The target is oxalurate catabolism protein HpxZ, from Pseudomonadota; the stretch shown may be one domain of it.

Target sequence, numbered from 1 along the chain as shown: MQINDAEIVAEVRAAFDGYEIALCANDLAMLRELFWASPLTLRYGPRENLYGADAIHAFRAGRPAIQRPRDLLRVIISTFGRDAATANAEFMMPGDARLGRQSQTWIRTPNGWRIVAAHVSYEEP

Starting nanobody (VHH), numbered the same way rather than by an antibody scheme: EVQLVESGGGVVQPGGSLRLSCVASRITEPILRMAWYRQTPGNQRDWLATIIHTGRGVYADSVKGRFTVSRDNAKNTVYLQMNSLRPEDTALYYCRDASNNYWGQGTLVTVSS

Structure prediction before any mutation:
């Protein structure tokens, strides 16, 4: 298993960048596209546990339809072979002293790279 | 071990301006997050602003539009520009390496007639 093949890292970074644009713009259609369409997909947020792609979409659709820009401080991509990766980001939200941390598991599917698991937490100030 | 020294505090009239400096020394890696806090007697430290490694500032609502953070990496210095000062801005002001949890000693700002 080749780790961090430069071509594969670049593919996953492009997918992550697409996720970041969609997230900040609150582009629900693109966010739904980027998450694996499965009952096995999950997202642990700061105050919620979401099981299944439908639950993740419903949660996002139930929030105010506004843009939520953020500042990325660090993004670390790791790839394991050609079809599995992690993306880990540190970020800050406007008006928030806390460091946010986001971990994502990405898997290559026949339709492209998809997030199969995600976790978001905040460091105490 | 990182050492942080604040300066630039003093006495100023309401509506005035001050610029605080925080000089970092004994650093071995770039400081990812440098933050400013203030404290009045008997209260917890209040977060005001953070400057991240890209030079972008993140601000508490209470000071947004009046305070600006900036950095000079060649001098390992972070600044807090405080404009339109009010008596309630009177406090001891601290800088913090938020990534490594090191604090400076503080510099006093007094806003009074």
């Amino acid at each position: 298993m080749q780790i961090n093949d430069a071509e594969i890292v670049a593919e996953v970074r492009a997918a992550f960048d697409g996720y970041e644009i969609a997230l900040c713009a609150n582009d629900l259609a693109m966010l739904r596209e980027l998450f694996w369409a499965s009952p096995l997909t999950l997202r642990y947020g700061p105050r919620e546990n979401l099981y299944g792609a439908d639950a993740i979409h419903a949660f996002r659709a139930g929030r105010p339809a506004i843009q939520r820009p953020r500042d990325l401080l660090r993004v670390i991509i790791s790839t394991f072979g050609r079809d599995a990766a992690t993306a880990n980001a540190e970020f800050m939200m406007p008006g928030d002293a806390r460091l946010g941390r986001q971990s994502q598991t990405w898997i290559r599917t026949p339709n492209g790279w998809r997030i199969v698991a995600a976790h978001v937490s905040y460091e105490e100030p | 071990e990182v050492q942080l020294v604040e300066s630039g505090g003093g006495v100023v009239q309401p509506g005035g301006s001050l610029r605080l400096s925080c000089v970092a020394s004994r650093i071995t890696e770039p400081i990812l997050r440098m933050a400013w806090y203030r404290q009045t007697p008997g209260n917890q430290r209040d977060w005001l602003a953070t400057i991240i490694h890209t030079g972008r500032g993140v601000y508490a609502d209470s000071v947004k539009g009046r305070f600006t953070v900036s950095r000079d990496n060649a001098k390992n210095t972070v600044y807090l520009q405080m404009n339109s000062l009010r008596p309630e801005d009177t406090a001891l002001y601290y800088c913090r390496d938020a990534s490594n949890n090191y604090w400076g000693q503080g510099t006093l700002v007094t806003v009074s007639s």

Every structure and every outcome described here is computed: the changes in binding are predictions, and none has been measured.

The first variant carries I52D and R56T, both in CDR2. Predicted affinity class for the pair: severely compromised. In the parent, Ile52 lies against the target's Asp71 and Leu73, while Arg56 forms a salt bridge with Asp71. The variant has no reliable modelled pose, so its new contacts are unknown. A likely reason is charge: Asp52 brings a negative group towards Asp71 just as Thr56 gives up the positive one. The two effects can't be separated, and the parent stays as it was.

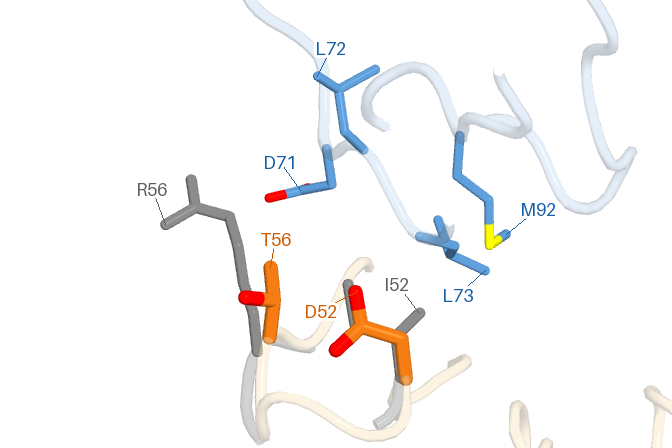
I52D and R56T, with the variant laid onto the earlier design's pose: old side chains in gray, new ones in orange, and the target's Asp71, Leu72, Leu73 and Met92 in blue. Each close-up shows one of several predicted models, with close polar atoms joined by dashes; a bond that most other predictions lack is treated as absent in the text.

The next variant makes a single mutation in CDR2, R56K. Here's what R56K is predicted to do to this binder: it lowers affinity, plainly though not drastically. Arg56 both touches the target's Asp71 and pairs with its charge. Lysine is also positive, yet the model can't place this variant dependably. Charge alone therefore seems not to be enough; arginine's broader charged group may suit Asp71 better. Arg56 stays in the parent.

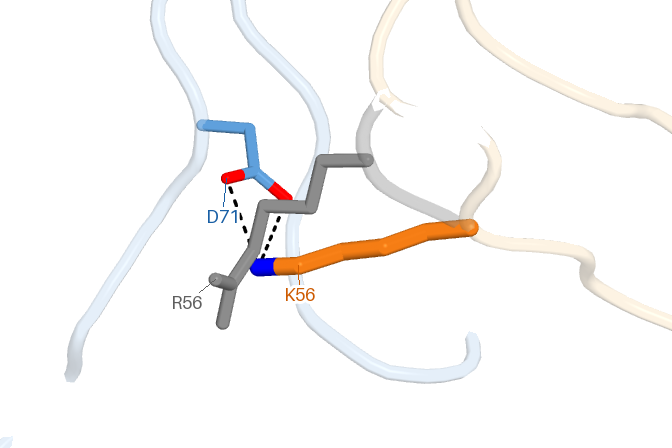
R56K beside the target's Asp71.

Now three mutations arrive together: L32Y in CDR1, with H53N and V58S in CDR2. If you make all three in this binder, predicted binding to the target goes up. Leu32 had only slight contact with the target's Leu73 and Arg74, whereas Tyr32 lies well against both. Asn53 keeps just a light touch on Leu73, where His53 had a fuller one, and residue 58 moves from Pro94 to Ala97. The whole pose shifts too: the binder's Ser99 backbone and its Asn100 gain hydrogen bonds to Arg74, and Trp47 reaches Pro125 while letting go of Gly95 and Asp96. Thr50 loses Met92. Tyrosine's larger, aromatic side chain may help at position 32, but nothing here isolates it. All three mutations carry forward into the new parent.

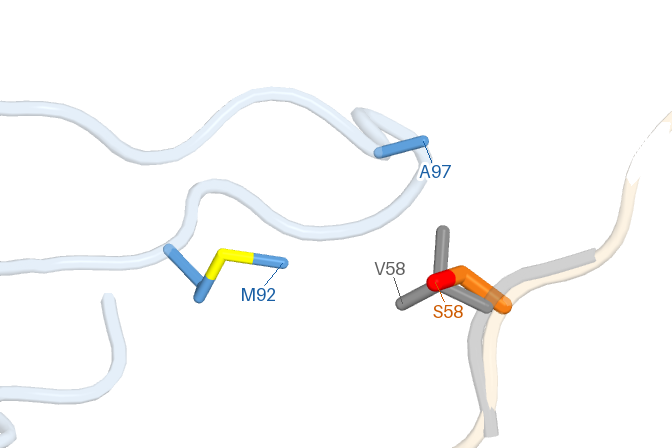
V58S, with the old binder laid onto the new pose, near the target's Met92 and Ala97.

The following variant pairs I52V with S58Y, both in CDR2. With these mutations, the binder is predicted to hold the target more firmly. Ile52 touched Asp71, Leu73 and Met92 on the target; the smaller Val52 keeps only Leu73. Ser58 touched just Ala97, while Tyr58 reaches Met92, Asp96 and Ala97 and hydrogen-bonds to Asp71. The new contacts are at position 58, so tyrosine's size and its polar hydroxyl probably matter, though the pair was never split. Both mutations join the parent.

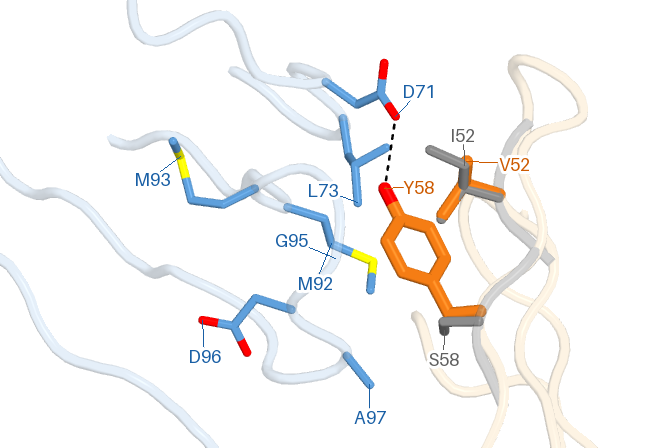
S58Y and I52V, with the target's Asp71, Leu73, Met92, Met93, Gly95, Asp96 and Ala97.

Next comes T54Y, alone, in CDR2. Predicted affinity class for T54Y: severely compromised. Thr54 makes only faint contact with the target's Asp71, so there is little to lose by removing it. The trouble may instead be what is added, since tyrosine is much bulkier than threonine and could crowd this spot. With no trustworthy pose for the variant, that remains a guess. The parent keeps Thr54.

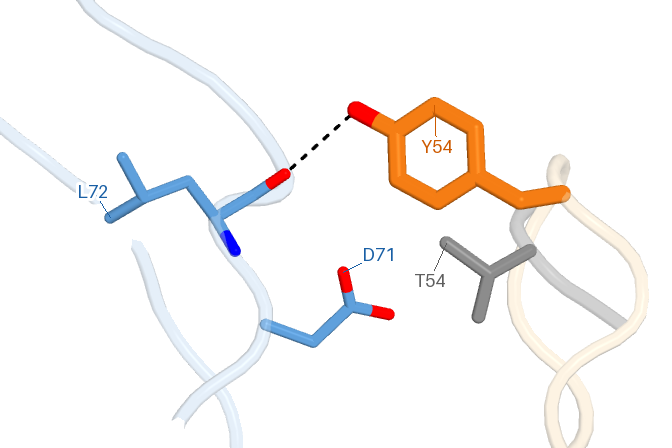
T54Y near the target's Asp71 and Leu72.

This variant combines T54V and R56F in CDR2. Here's what the pair is predicted to do to this binder: it lowers affinity a great deal. Thr54 contributes little contact, but Arg56 holds a salt bridge with the target's Asp71. Phenylalanine has no charge and cannot replace that bridge, which is the likelier source of the loss, although T54V was not tested separately. The interface can't be modelled with confidence, and neither mutation is kept.

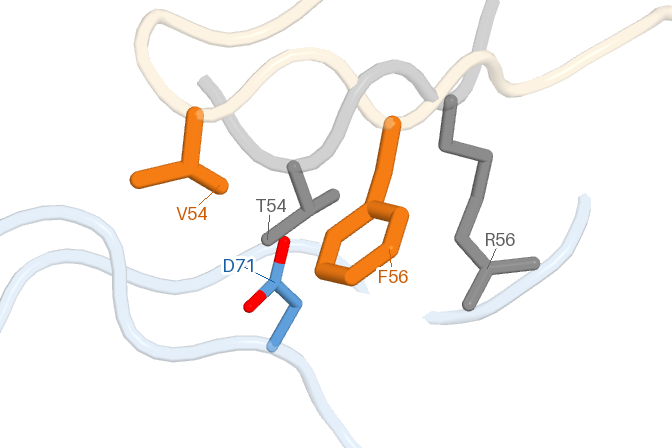
R56F and T54V beside the target's Asp71.

Three mutations come next: P30I and Y32N in CDR1, and R56V in CDR2. If you make them together in this binder, predicted binding to the target goes down sharply. Pro30 only grazes the target's Arg74; Tyr32 rests on Leu73 and Arg74; Arg56 pairs with Asp71. Asparagine lacks tyrosine's ring, and valine lacks arginine's charge, so two useful interactions are plausibly weakened at once. The model gives no dependable pose to show which matters more. The parent is unchanged.

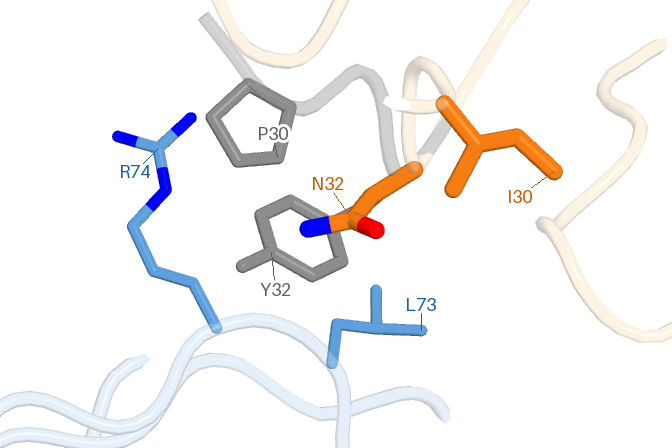
Y32N and P30I, with the variant laid onto the earlier design's pose, near the target's Leu73 and Arg74.

The next variant spans all three CDRs: R33Q in CDR1, Y58K in CDR2 and S99R in CDR3. With these mutations, the binder is predicted to hold the target far less firmly. In the parent, Arg33 lies along the target's Leu73, Met92 and Leu99, Tyr58 covers Met92, Asp96 and Ala97 and hydrogen-bonds to Asp71, and Ser99 uses its backbone to hydrogen-bond to Arg74. One plausible problem is S99R, which puts a positive side chain near the target's own arginine. No single mutation can be blamed, and no clear pose emerges. All three are dropped.

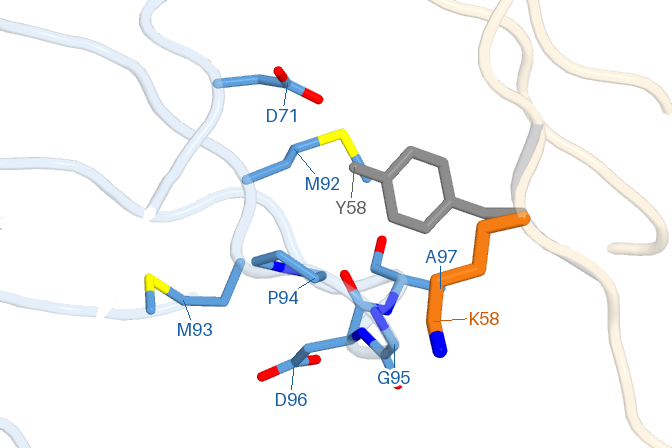
Y58K, with the variant laid onto the earlier design's pose, and the target's Asp71, Met92, Met93, Pro94, Gly95, Asp96 and Ala97.

Now Y32L is made by itself in CDR1, restoring the starting residue in the improved parent. Predicted affinity class for Y32L: severely compromised. Tyr32 rests against the target's Leu73 and Arg74. Leucine is greasy enough for Leu73 but has no aromatic ring to lay against Arg74, which may be why it falls short. The model finds no convincing pose for it. Because this mutation stands alone, the loss belongs to it, and Tyr32 stays.

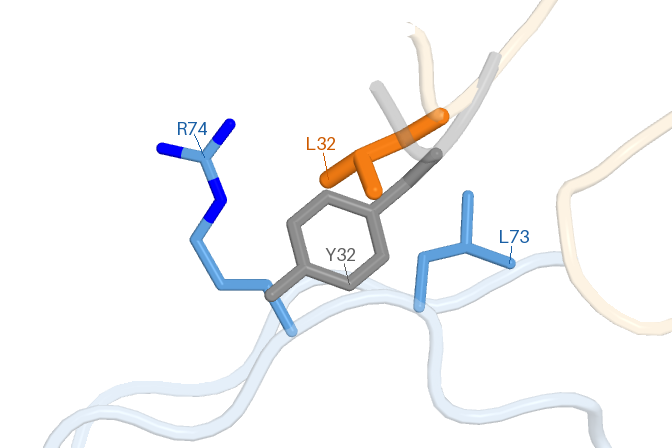
Y32L near the target's Leu73 and Arg74.

The next variant makes V52I and Y58V in CDR2 and S99D in CDR3. Here's what the trio is predicted to do to this binder: it lowers affinity a great deal. Val52 touches the target's Leu73, Tyr58 spans Met92, Asp96 and Ala97 with a hydrogen bond to Asp71, and the backbone of Ser99 hydrogen-bonds to Arg74. Valine at 58 is smaller and has no hydroxyl, so it probably gives up much of that patch. The shares of the other two mutations are unknown, as is the variant's pose. The parent remains.

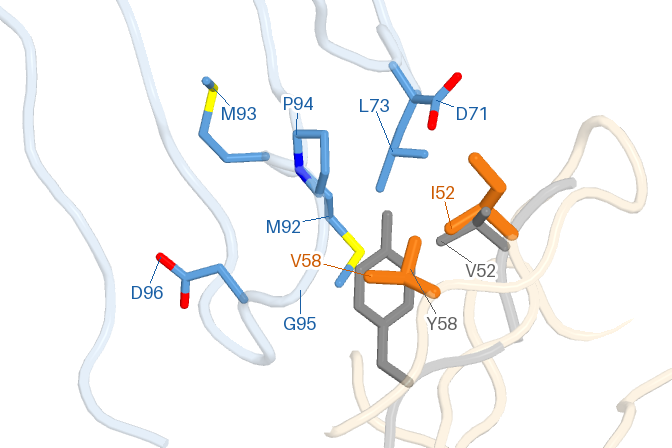
Y58V and V52I, with the target's Asp71, Leu73, Met92, Met93, Pro94, Gly95 and Asp96.

A related trio follows: Y32L in CDR1, Y58V in CDR2 and S99D in CDR3. If you make all three in this binder, predicted binding to the target goes down sharply. Y32L is already costly alone, and here the contacts of Tyr58 with Met92, Asp96, Ala97 and Asp71 are put at risk as well. Two aromatic side chains are lost together, a reasonable explanation for the failure. S99D can't be judged from this set, and the pose is again unresolved. Nothing carries forward.

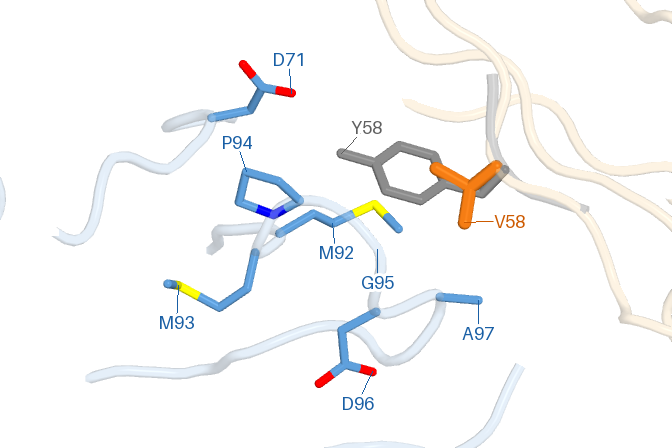
Y58V, with the variant laid onto the earlier design's pose, and the target's Asp71, Met92, Met93, Pro94, Gly95, Asp96 and Ala97.

This variant pairs Y32L in CDR1 with V52I in CDR2. With both mutations, the binder is predicted to hold the target far less firmly. Tyr32 covers the target's Leu73 and Arg74, and Val52 also meets Leu73. Losing the tyrosine ring could account for the result, since Y32L does similar harm alone. Whether V52I adds to it or not stays open, because the model offers no solid pose. The parent keeps Tyr32 and Val52.

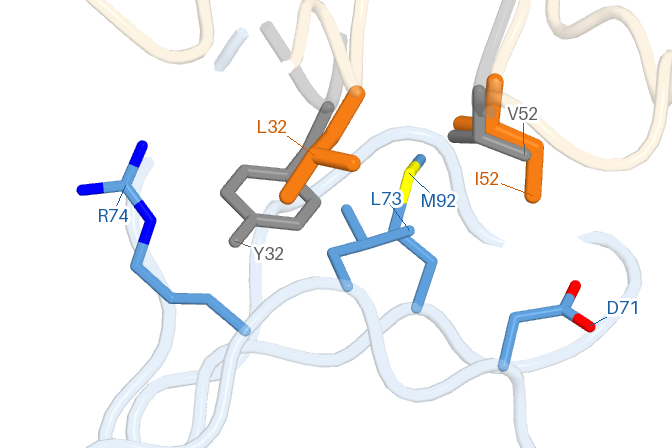
V52I and Y32L, with the target's Asp71, Leu73, Arg74 and Met92.

S99L is a lone mutation in CDR3. Predicted affinity class for S99L: severely compromised. Ser99 hydrogen-bonds to the target's Arg74 through its backbone, which leucine also has, so the listed contact doesn't explain the loss directly. Leucine is larger and greasier than serine, and its bulk may disturb the loop here, but the variant's uncertain pose can't confirm that. Ser99 stays.

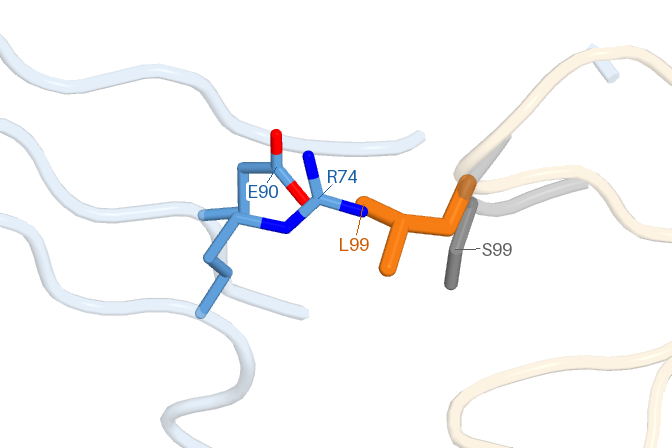
S99L, with the variant laid onto the earlier design's pose, near the target's Arg74 and Glu90.

Next, Y58R in CDR2 is combined with S99Q in CDR3. Here's what the pair is predicted to do to this binder: it lowers affinity a great deal. Tyr58 touches the target's Met92, Asp96 and Ala97 and hydrogen-bonds to Asp71. Arginine might be expected to like the two aspartates, but any such attraction evidently doesn't rescue the pair; the missing aromatic ring may count for more. S99Q may contribute too, and no firm pose separates them. Both are discarded.

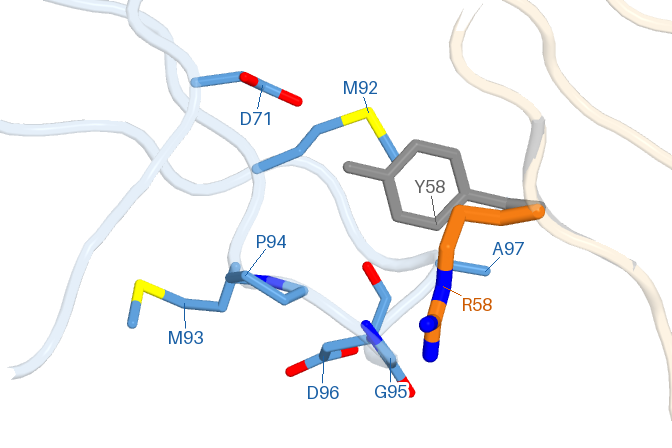
Y58R, with the variant laid onto the earlier design's pose, and the target's Asp71, Met92, Met93, Pro94, Gly95, Asp96 and Ala97.

Y58L now tests that CDR2 position alone. If you make Y58L in this binder, predicted binding to the target goes down sharply. Leucine could still offer a greasy surface to Met92 and Ala97, but it has neither the ring nor the hydroxyl that lets Tyr58 hydrogen-bond to Asp71. That shortfall is the probable reason, though the model yields no sound pose to check. Here the loss can be assigned to position 58, and the parent keeps its tyrosine.

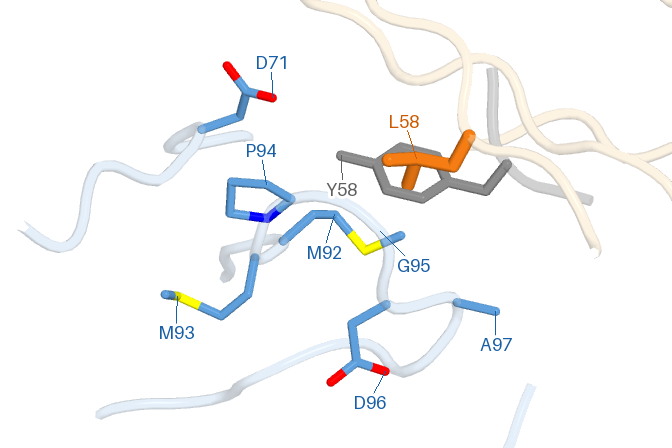
Y58L, with the target's Asp71, Met92, Met93, Pro94, Gly95, Asp96 and Ala97.

V52L is another single mutation in CDR2. With V52L, the binder is predicted to hold the target more firmly. Val52 touched only the target's Leu73; Leu52 instead meets Asp71 and Met92. Leucine's longer side chain probably allows that reach, and its greasy character suits Met92. Since nothing else changed, the gain belongs to this mutation, and Leu52 enters the parent.

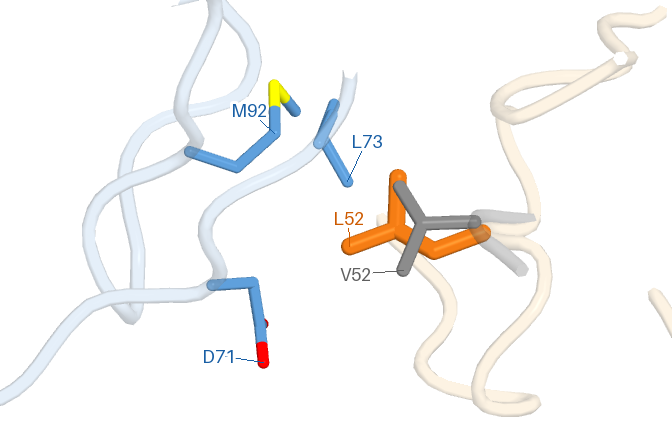
V52L near the target's Asp71, Leu73 and Met92.

Y58Q is made on this new parent, again alone in CDR2. Predicted affinity class for Y58Q: severely compromised. Tyr58 now lies against Met92, Asp96 and Ala97, without the earlier hydrogen bond to Asp71. Glutamine is polar and has no ring, so it is probably a poorer partner for Met92 and Ala97. The pose can't be modelled reliably, and Tyr58 remains.

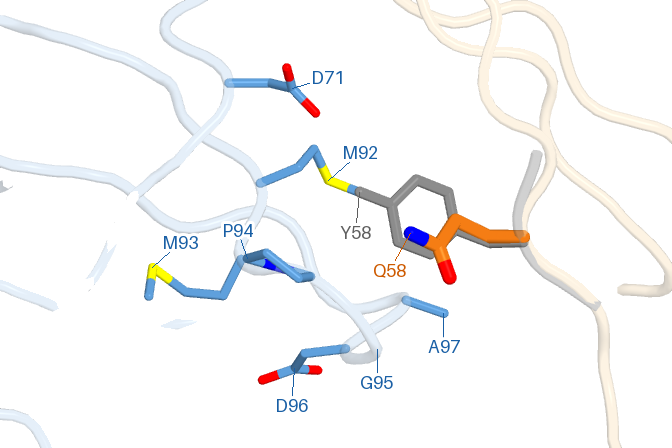
Y58Q, with the variant laid onto the earlier design's pose, and the target's Asp71, Met92, Met93, Pro94, Gly95, Asp96 and Ala97.

The best design overall is therefore the V52L parent. It differs from the starting nanobody by L32Y, I52L, H53N and V58Y, and its predicted binding is far better than the start's.

Best design: EVQLVESGGGVVQPGGSLRLSCVASRITEPIYRMAWYRQTPGNQRDWLATILNTGRGYYADSVKGRFTVSRDNAKNTVYLQMNSLRPEDTALYYCRDASNNYWGQGTLVTVSS

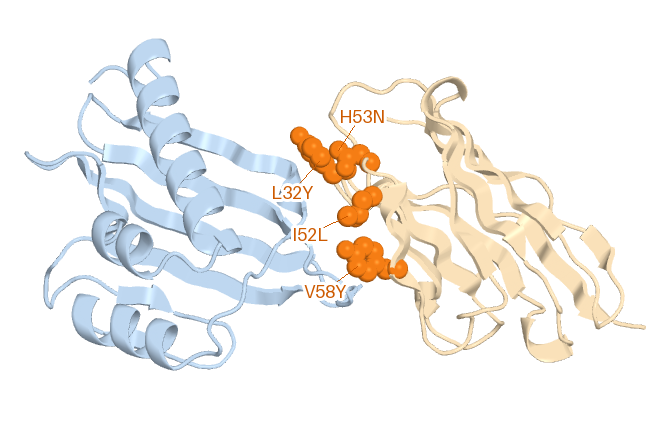
The whole final complex, with the target in pale blue, the binder in pale orange, and the side chains that differ from the start as orange spheres.

The predictions favor a binder that combines aromatic surface, one well-placed positive charge and a compact CDR3 contact. At position 32 they favor tyrosine against the target's Leu73 and Arg74; leucine fails there alone, and asparagine fails in company. At position 58 they favor tyrosine over Met92, Asp96 and Ala97. Leucine and glutamine each fail alone, while valine, lysine and arginine fail only in combinations, so their own effects are less certain.

Position 52 wants a greasy side chain, with leucine the best found, touching Asp71 and Met92. Aspartate looks unwise beside Asp71, though it was tried only with R56T, and the return to isoleucine was never tested alone. Position 56 wants arginine for its salt bridge with Asp71: even lysine is worse, and the uncharged replacements all sit in failed combinations.

At position 99, keep serine. Its backbone bonds to Arg74, and leucine fails alone; the other replacements tried, all larger than serine, fail alongside other mutations. Asn100 also hydrogen-bonds to Arg74, while Arg33, Tyr37 and Trp47 complete the contact surface, Arg33 against Leu73 and Leu99, and the other two around Pro125. Of these four, only Arg33 was varied, and never alone, so keeping them is the cautious choice. Avoid tyrosine at position 54, where light contact with the target does not mean there is room for a bulky side chain.